Scientist: The target is an Rrf2 family transcriptional regulator from Spirochaetaceae.

Its sequence is: MKISAQGRYAVRAVINLSRTNLEQKSVREIAKEEAISFDFLEKIFSKLKKHGIITSKRGAHGGFYLVKPSKEISVYSILVAVGEDLAPTPCGTDKCSLECDISYFWNMTKVHVSSYFENMSIADIIERKIQ

The starting minibinder is: SFVERIARRYGMTPRQEFNFQDLYEELMVLVDYLVNGDDDDDDDLDAYYDDDDAEAGTRAGRRRRYARRALQLIAQMLRMIEEAQ

Computed backbone of the complex, before any changes:
């Protein structure tokens, strides 16, 4: 299973934002610090905001900030927000045309990986408490 | 996948393929917006534009920036193909 550029950049951006102690940051600041295309990160932030990971505030103190503390933000929620397909294979959906042990095995593998990410918070990454 | 076929056809190294894949993914995100639109993407994004750059945050400004960026990405991807040969 391969994590997309959107997924990798989204996690990096949220980690970057979480280091601000709840202060806001602009997309331009994060894009510069993380060496991510501004336009790409802008689209990533739109998805993160749509899914409730970050929000924005206008004005002199405006910018983006986390909706929750980093310990309450799972890596899974970020990956799903930007459209990573962590769901079971098509064999676990109406589109599955094959009934085989291999398809069942791949579905179970995705369930285990999804569970791992659901239990991994952004705070865990920052504090390097990943087991 | 498209990127895997391109990398194989033109002899890209794994690093070149990885970099090409990242550019392709950005391009596809921008093109999807330019072609299909996404009304939800246009809301509240201007919160991070200062007064001097307010037009860049508008729908029209974003579409112009994304179009320009998409062309830059295409040019860069073509250069990577040429360099891999």
């Amino acid at each position: 299973m391969k994590i997309s550029a959107q997924g990798r950049y989204a996690v990096r951006a949220v980690i970057n934002l979480s280091r601000t102690n709840l202060e806001q940051k602009s997309v331009r600041e994060i894009a510069k610090e993380e060496a991510i295309s501004f336009d790409f990160l802008e689209k990533i932030f739109s998805k993160l905001k749509k899914h409730g990971i970050i929000t924005s505030k206008r004005g002199a103190h405006g910018g983006f900030y986390l909706v929750k503390p980093s310990k309450e933000i799972s890596v899974y929620s970020i990956l799903v927000a930007v459209g990573e397909d962590l769901a079971p294979t098509p064999c676990g959906t109406d589109k599955c045309s094959l009934e085989c042990d291999i398809s069942y095995f791949w579905n179970m593998t995705k369930v285990h990986v999804s569970s791992y990410f659901e239990n991994m918070s952004i705070a865990d990454i920052i504090e390097r408490k990943i087991q | 996948s498209f990127v895997e076929r391109i990398a194989r056809r033109y002899g890209m190294t794994p690093r070149q393929e990885f970099n090409f894949q990242d550019l392709y993914e950005e391009l596809m995100v921008l093109v999807d917006y330019l072609v299909n639109g996404d009304d939800d993407d246009d809301d509240d994004l201007d919160a991070y534009y200062d007064d001097d750059d307010a037009e860049a945050g508008t729908r029209a400004g974003r579409r112009r920036r994304y179009a320009r960026r998409a062309l830059q990405l295409i040019a860069q991807m073509l250069r990577m193909i040429e360099e891999a040969q």

All the structures and binding outcomes here are computed predictions rather than measurements.

The first trial makes the binder swaps F18M+D41N+Y48R. F18 rests against target R8, D41 forms a salt bridge with target K43, and Y48 lies on target F64. What happens?

Colleague: The combination is predicted to be highly damaging. No reliable bound arrangement emerges, so there are no new contacts to read, and no single swap can be blamed. The starting design remains the template, meaning the best design so far, on which each trial builds.

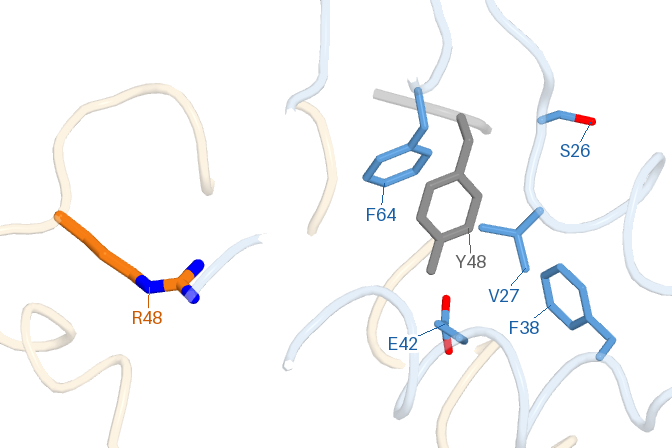
Binder swap Y48R is shown with the old side chain in gray, the new one in orange, and target V27, F38, E42 and F64 in blue. The close-ups each come from a single predicted structure, whose polar contacts are dashed; the discussion ignores those that don't recur across predictions.

Scientist: What about A47G? That binder loop alanine touches target R58.

Colleague: It is predicted to be neutral and is not kept. Glycine makes no stable contact, which suggests the alanine's methyl group contributes little.

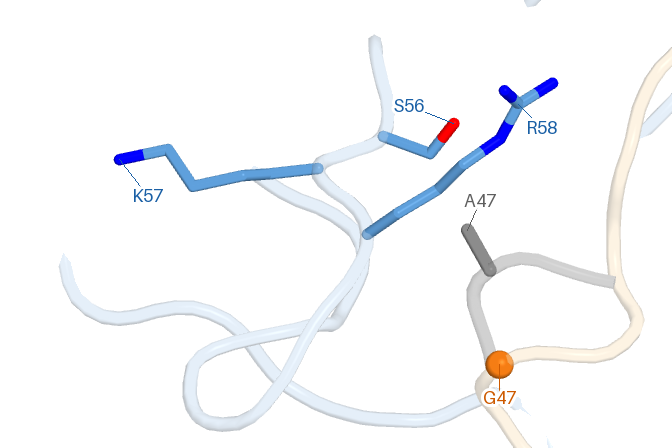
Binder swap A47G is shown with target S56, K57 and R58.

Scientist: Next is L45N+R65Y+R69Q. Loop residue L45 touches target S46. In the binder's third helix, R65 forms salt bridges with target D39 and E42, while R69 hydrogen-bonds to target S37 and leans on D39.

Colleague: The modelled interaction gets much weaker, and the binder has no clear placement. Removing positive charge beside an acidic patch is a plausible cause, though this trial cannot separate the swaps.

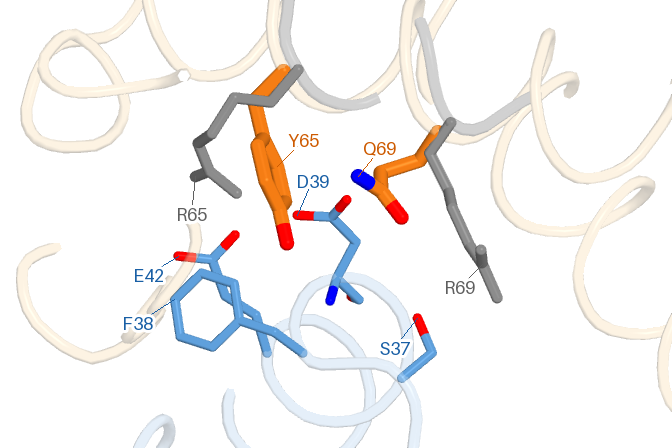
Binder swaps R65Y+R69Q appear with target S37, D39 and E42.

Scientist: And Y33H alone? Y33, in the binder's second helix, lies against target K43.

Colleague: That is predicted to impair binding severely, leaving no dependable complex. The smaller, more polar histidine may be a poor substitute for tyrosine's ring against the lysine's hydrocarbon stem.

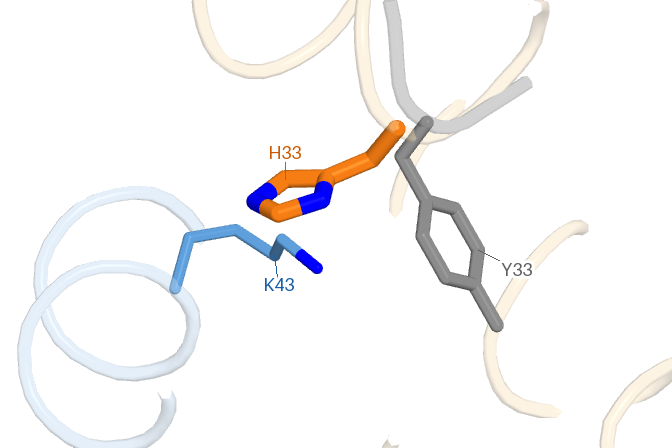
Binder swap Y33H is drawn beside target K43.

Scientist: How does D22V+D41Y+Y66E fare? Second-helix D22 touches target A5, pairs with R8 and hydrogen-bonds to Y9. Binder D41 pairs with target K43. Third-helix Y66 contacts target D39 and K43 and hydrogen-bonds to E42.

Colleague: The set is predicted to be tolerated, and the template stays. V22 rests on target A5 and Y9, while Y41 has no lasting contact. E66 gains a salt bridge to target K43 but sits near the like-charged E42. Elsewhere, binder D44 picks up target S56 and R58, and binder R62 comes near the positive target K43. Gains and losses may cancel.

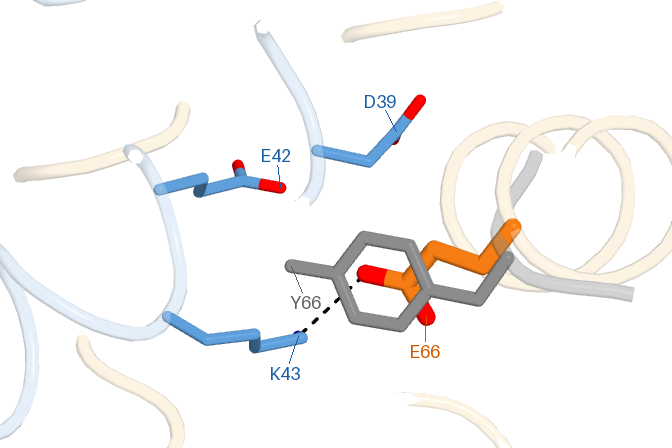
Binder swap Y66E is shown with target D39, E42 and K43.

Scientist: Take E25Q+D46E+Y49F. Second-helix E25 sits against target S4 and A5, hydrogen-bonding to the A5 backbone. In the binder's loop, D46 has no stable partner, while Y49 touches target F38 and hydrogen-bonds to E42.

Colleague: This is predicted to be strongly deleterious, with no trustworthy bound structure. An amide may accept the backbone hydrogen bond less well than a carboxylate, but phenylalanine also lacks tyrosine's hydroxyl, so the cause is uncertain.

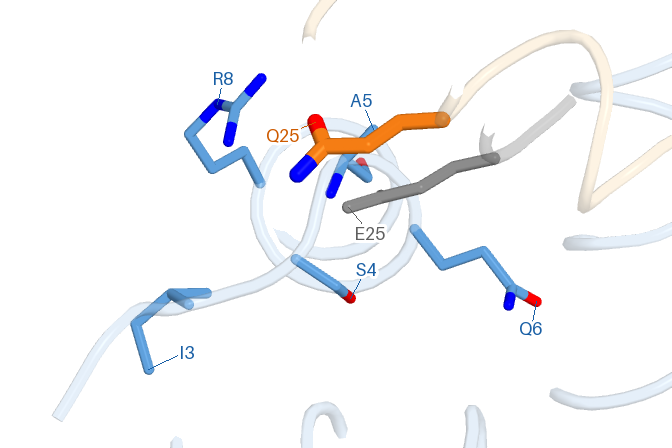
Binder swap E25Q appears with target S4, A5 and Q6.

Scientist: What does R62F do? That third-helix arginine lies against target E42.

Colleague: The modelled interaction becomes far weaker, and the binder cannot be placed reliably. A nonpolar ring probably suits this acidic surface much less than a flexible, positive side chain.

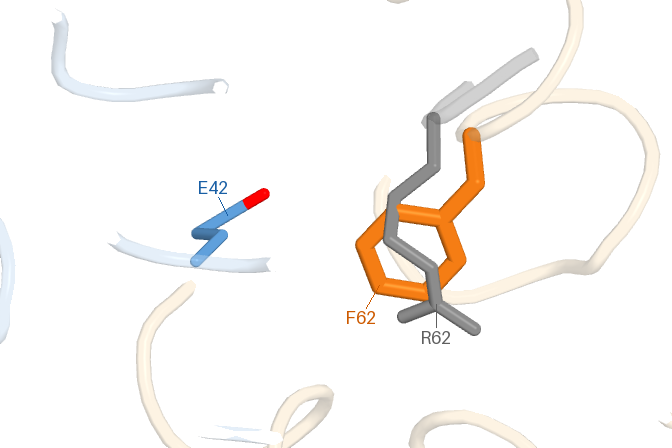
Binder swap R62F is drawn beside target E42.

Scientist: Now E25Q+D44Y+R65I. E25 holds the target's A5 backbone, loop residue D44 pairs with target K49, and R65 pairs with target D39 and E42.

Colleague: Together they are predicted to be very damaging, and no convincing complex forms. Binder positions 25 and 65 have both appeared in earlier large losses, which makes them suspects without isolating either.

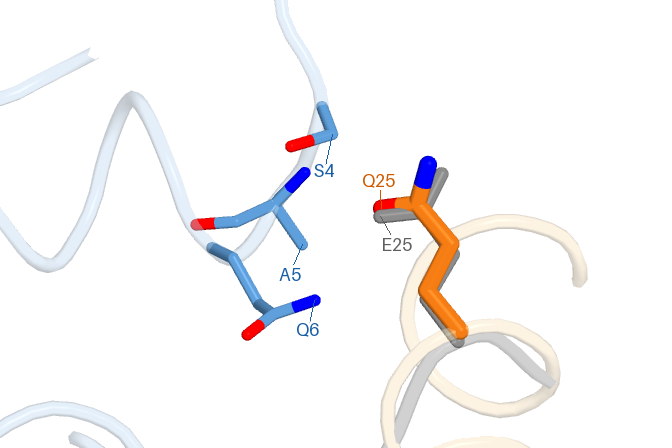
Binder swap E25Q is shown near target S4, A5 and Q6.

Scientist: What about D40E? The binder's loop residue D40 only grazes target S46 and K50.

Colleague: It is predicted to improve binding greatly, and this design becomes the template. E40 keeps the charge and adds a methylene, yet makes no persistent target contact. The contacts do not explain the gain.

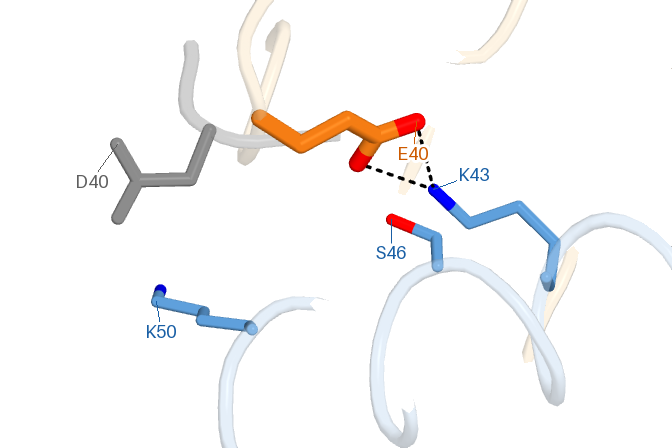
Binder swap D40E appears with target K43, S46 and K50.

Scientist: Then R65Y by itself, replacing the arginine that bridges to target D39 and E42?

Colleague: That is predicted to be highly deleterious, with no well-defined binding mode. Here the loss belongs to position 65 alone, most likely because tyrosine cannot supply the positive charge those carboxylates favor.

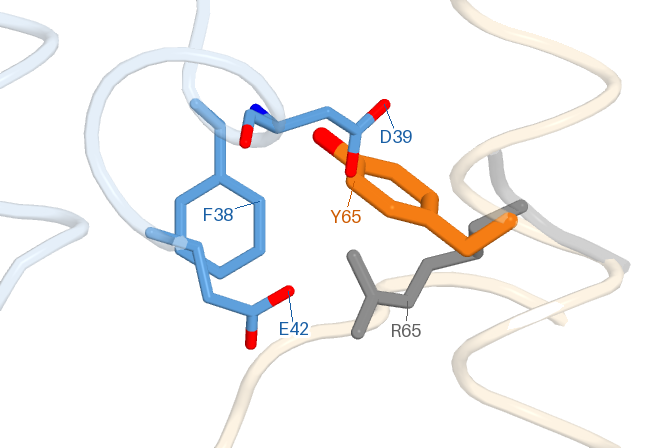
Binder swap R65Y is shown with target F38, D39 and E42.

Scientist: And D41E? In this template, binder D41 has no regular partner on the target.

Colleague: The swap is predicted to be neutral and is not adopted. E41 brushes target S46, and binder D53 gains a salt bridge to target R28, but neither seems to add much.

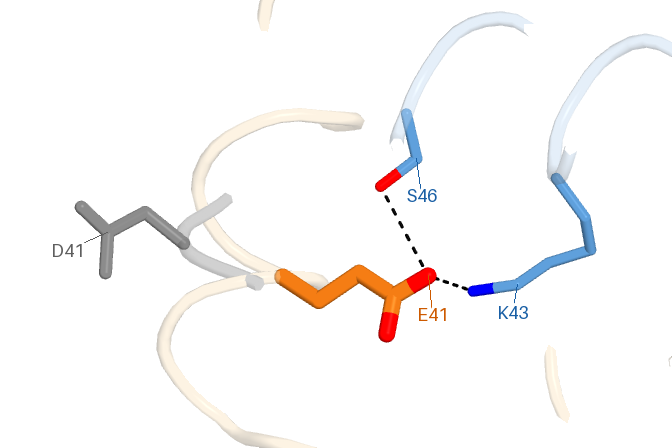
Binder swap D41E is drawn with target K43 and S46.

Scientist: Next comes E40A+A47G+R69Y. E40 has no stable contact, A47 now rests on target F64, and R69 hydrogen-bonds to target S37 and touches D39.

Colleague: The modelled interaction gets weaker. A40 and G47 make no lasting contacts, and Y69 lies against target S37 and D39 without the hydrogen bond. The binder's second helix also loses links: D22 to target Y9, E26 to target S37, and E25's packing on target A5. That loosening may matter, as may giving up E40.

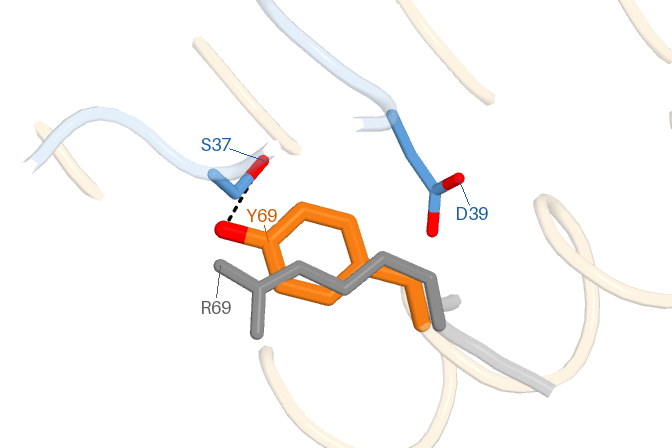
Binder swap R69Y appears beside target S37 and D39.

Scientist: What of D22N+E25D+L30M, all in the binder's second helix? D22 engages target A5, R8 and Y9, E25 sits on target S4 and A5, and L30 just skims target D39 and K43.

Colleague: The trio is predicted to be beneficial and joins D40E in the template. N22 still touches target A5 and hydrogen-bonds to R8, giving up the salt bridge and the Y9 bond. D25 preserves the packing and backbone hydrogen bond, and M30 settles against target D39, while binder R69 loses its bond to target S37. Methionine's reach or the shorter acid's fit might help, but neither is isolated.

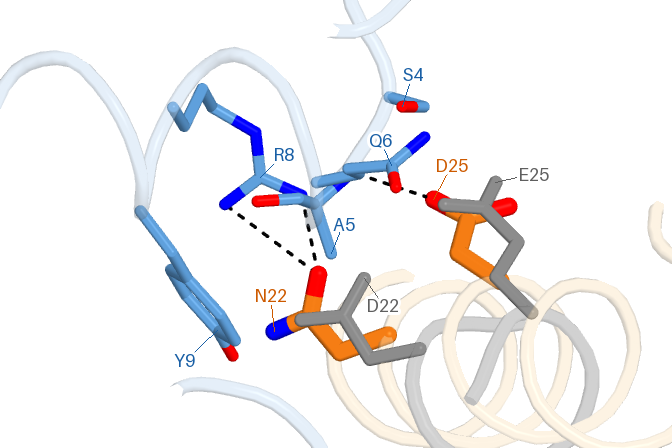
Binder swaps D22N+E25D are shown with target S4, A5, R8 and Y9.

Scientist: How does D41E do on this template, where binder D41 again lacks a stable contact?

Colleague: The modelled interaction is essentially unchanged, so the template stands. E41 finds no partner either, suggesting that the acid's length matters little here.

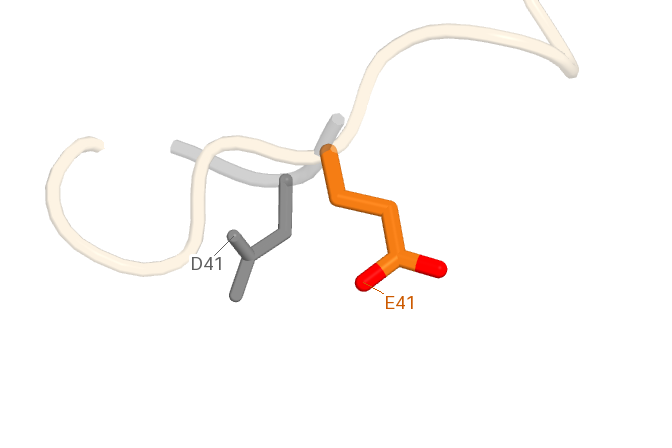
Binder swap D41E is shown with no target residue near enough to draw.

Scientist: And A47G, now that the alanine only brushes target K57, G62 and G63?

Colleague: It is predicted to be tolerated but is not carried forward. G47 grazes target R28 and F38. Binder Y48 loses its packing on target V27, E42 and F64, while binder L45 moves onto target F64. The loop seems able to trade contacts at little cost.

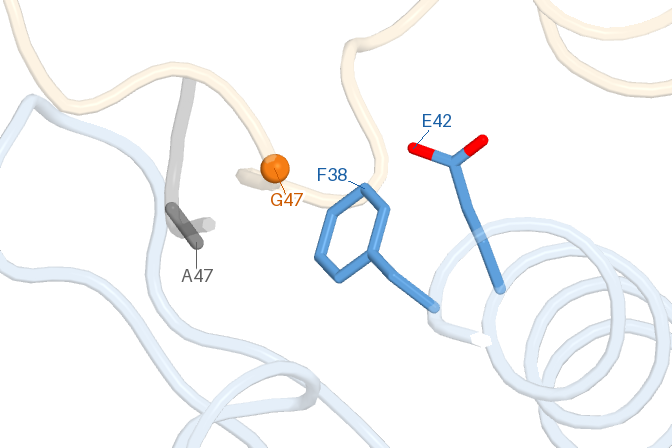
Binder swap A47G appears with target F38 and E42.

Scientist: Consider Q21W+M30A+D44G. Second-helix Q21 lightly touches target K2, M30 rests on target D39, and D44 skims target K49 and S56.

Colleague: These are predicted to impair binding. W21 lies against target K2 and I3, binder E4 pairs with target K2, and G44 grazes target K49, S56 and F64. However, A30 has no stable contact, binder V29 leaves target Q6, and binder Y66 stops packing against target E42. Lost central packing may outweigh the added contacts, and glycine could also loosen the loop.

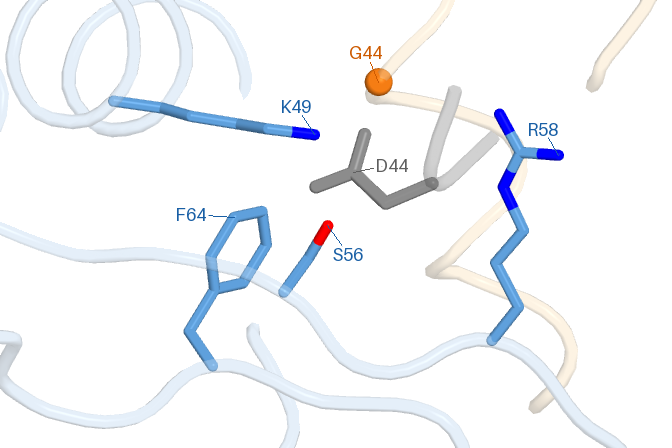
Binder swap D44G is drawn with target K49, S56, R58 and F64.

Scientist: What happens with D25N+D43T+Y49L? D25 holds target S4 and A5, loop residue D43 brushes target R58, and Y49 touches target F38 and hydrogen-bonds to E42.

Colleague: The modelled interaction weakens sharply, leaving no credible bound arrangement. Once more an amide at binder position 25 accompanies a large loss. Target A5 lies at the start of a helix, where exposed backbone NH groups often favor a negative charge, so losing the acid is a reasonable suspect.

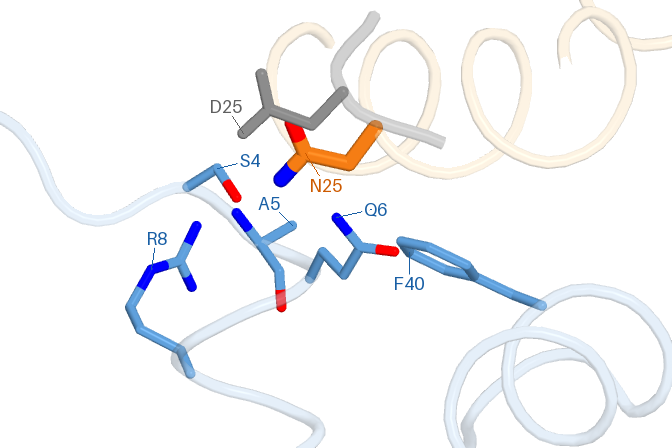
Binder swap D25N is shown with target S4, A5, Q6 and R8.

Scientist: And Q21E+Y48N+Y49L? Q21 grazes target K2, Y48 nestles among target V27, F38, E42 and F64, and Y49 engages target F38 and E42.

Colleague: The combination is predicted to be neutral, and the template stays. E21 packs against target K2 and forms a salt bridge with it. N48 only skims target V27, F38 and F64, and L49 has no lasting contact. Either the tyrosines are dispensable or the new bridge offsets their loss. Since Y49L is tolerated here, D25N looks likelier as the cause in the previous trial, though D43T is not excluded.

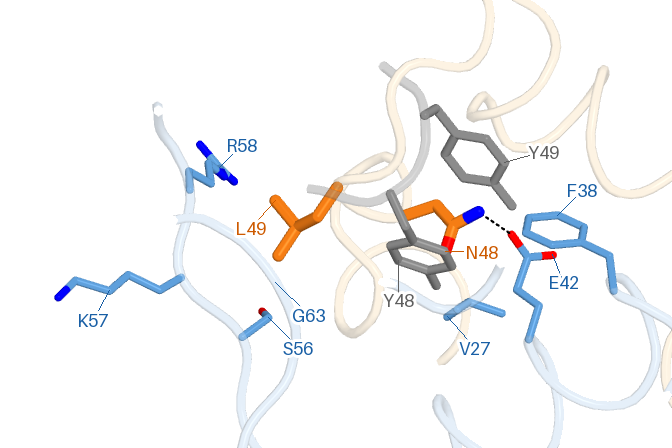
Binder swaps Y48N+Y49L appear with target V27, F38, E42 and R58.

Scientist: Which design comes out best overall?

Colleague: The one carrying D22N+E25D+L30M+D40E, which is predicted to bind far better than the start, with a confidently modelled interface.

Its sequence is: SFVERIARRYGMTPRQEFNFQNLYDELMVMVDYLVNGDDEDDDDLDAYYDDDDAEAGTRAGRRRRYARRALQLIAQMLRMIEEAQ

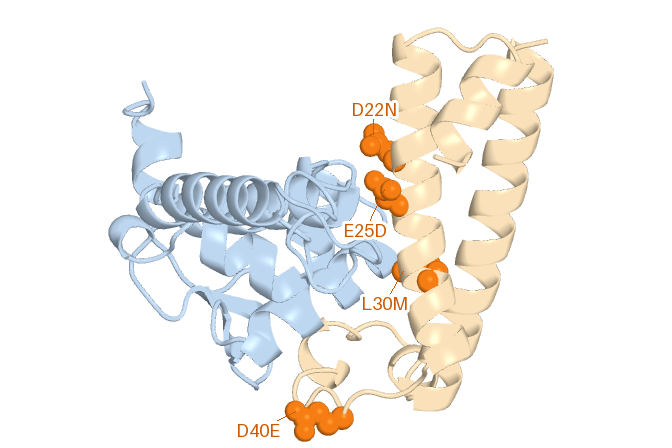
The whole final complex shows the target in pale blue and the binder in pale orange, with side chains that differ from the start as orange spheres.

Scientist: So what does this target want from a binder?

Colleague: The predictions favor positive side chains facing target D39 and E42. Binder R62 and R65 form salt bridges there, and an aromatic replacement for either is predicted to be very damaging. Binder Y66 and R69 pack alongside them.

On the binder's second helix, they favor an acid at 25 against the target's A5 backbone, although the amides were only tried alongside other swaps. Nonpolar side chains supply packing: F18 on target R8, V29 on target Q6, F40 and K43, and M30 on target D39. Binder E26 hydrogen-bonds to target S37, and binder N22 to target R8, where a salt bridge seems optional.

In the binder's loop, Y48 and Y49 cover the area around target F38 but may be replaceable, and positions 41 and 47 tolerate small changes. Glutamate at 40 is strongly favored, for reasons the contacts leave open. Above all, the predictions favor keeping R62 and R65, and avoiding histidine in place of Y33 and, probably, a neutral amide at 25.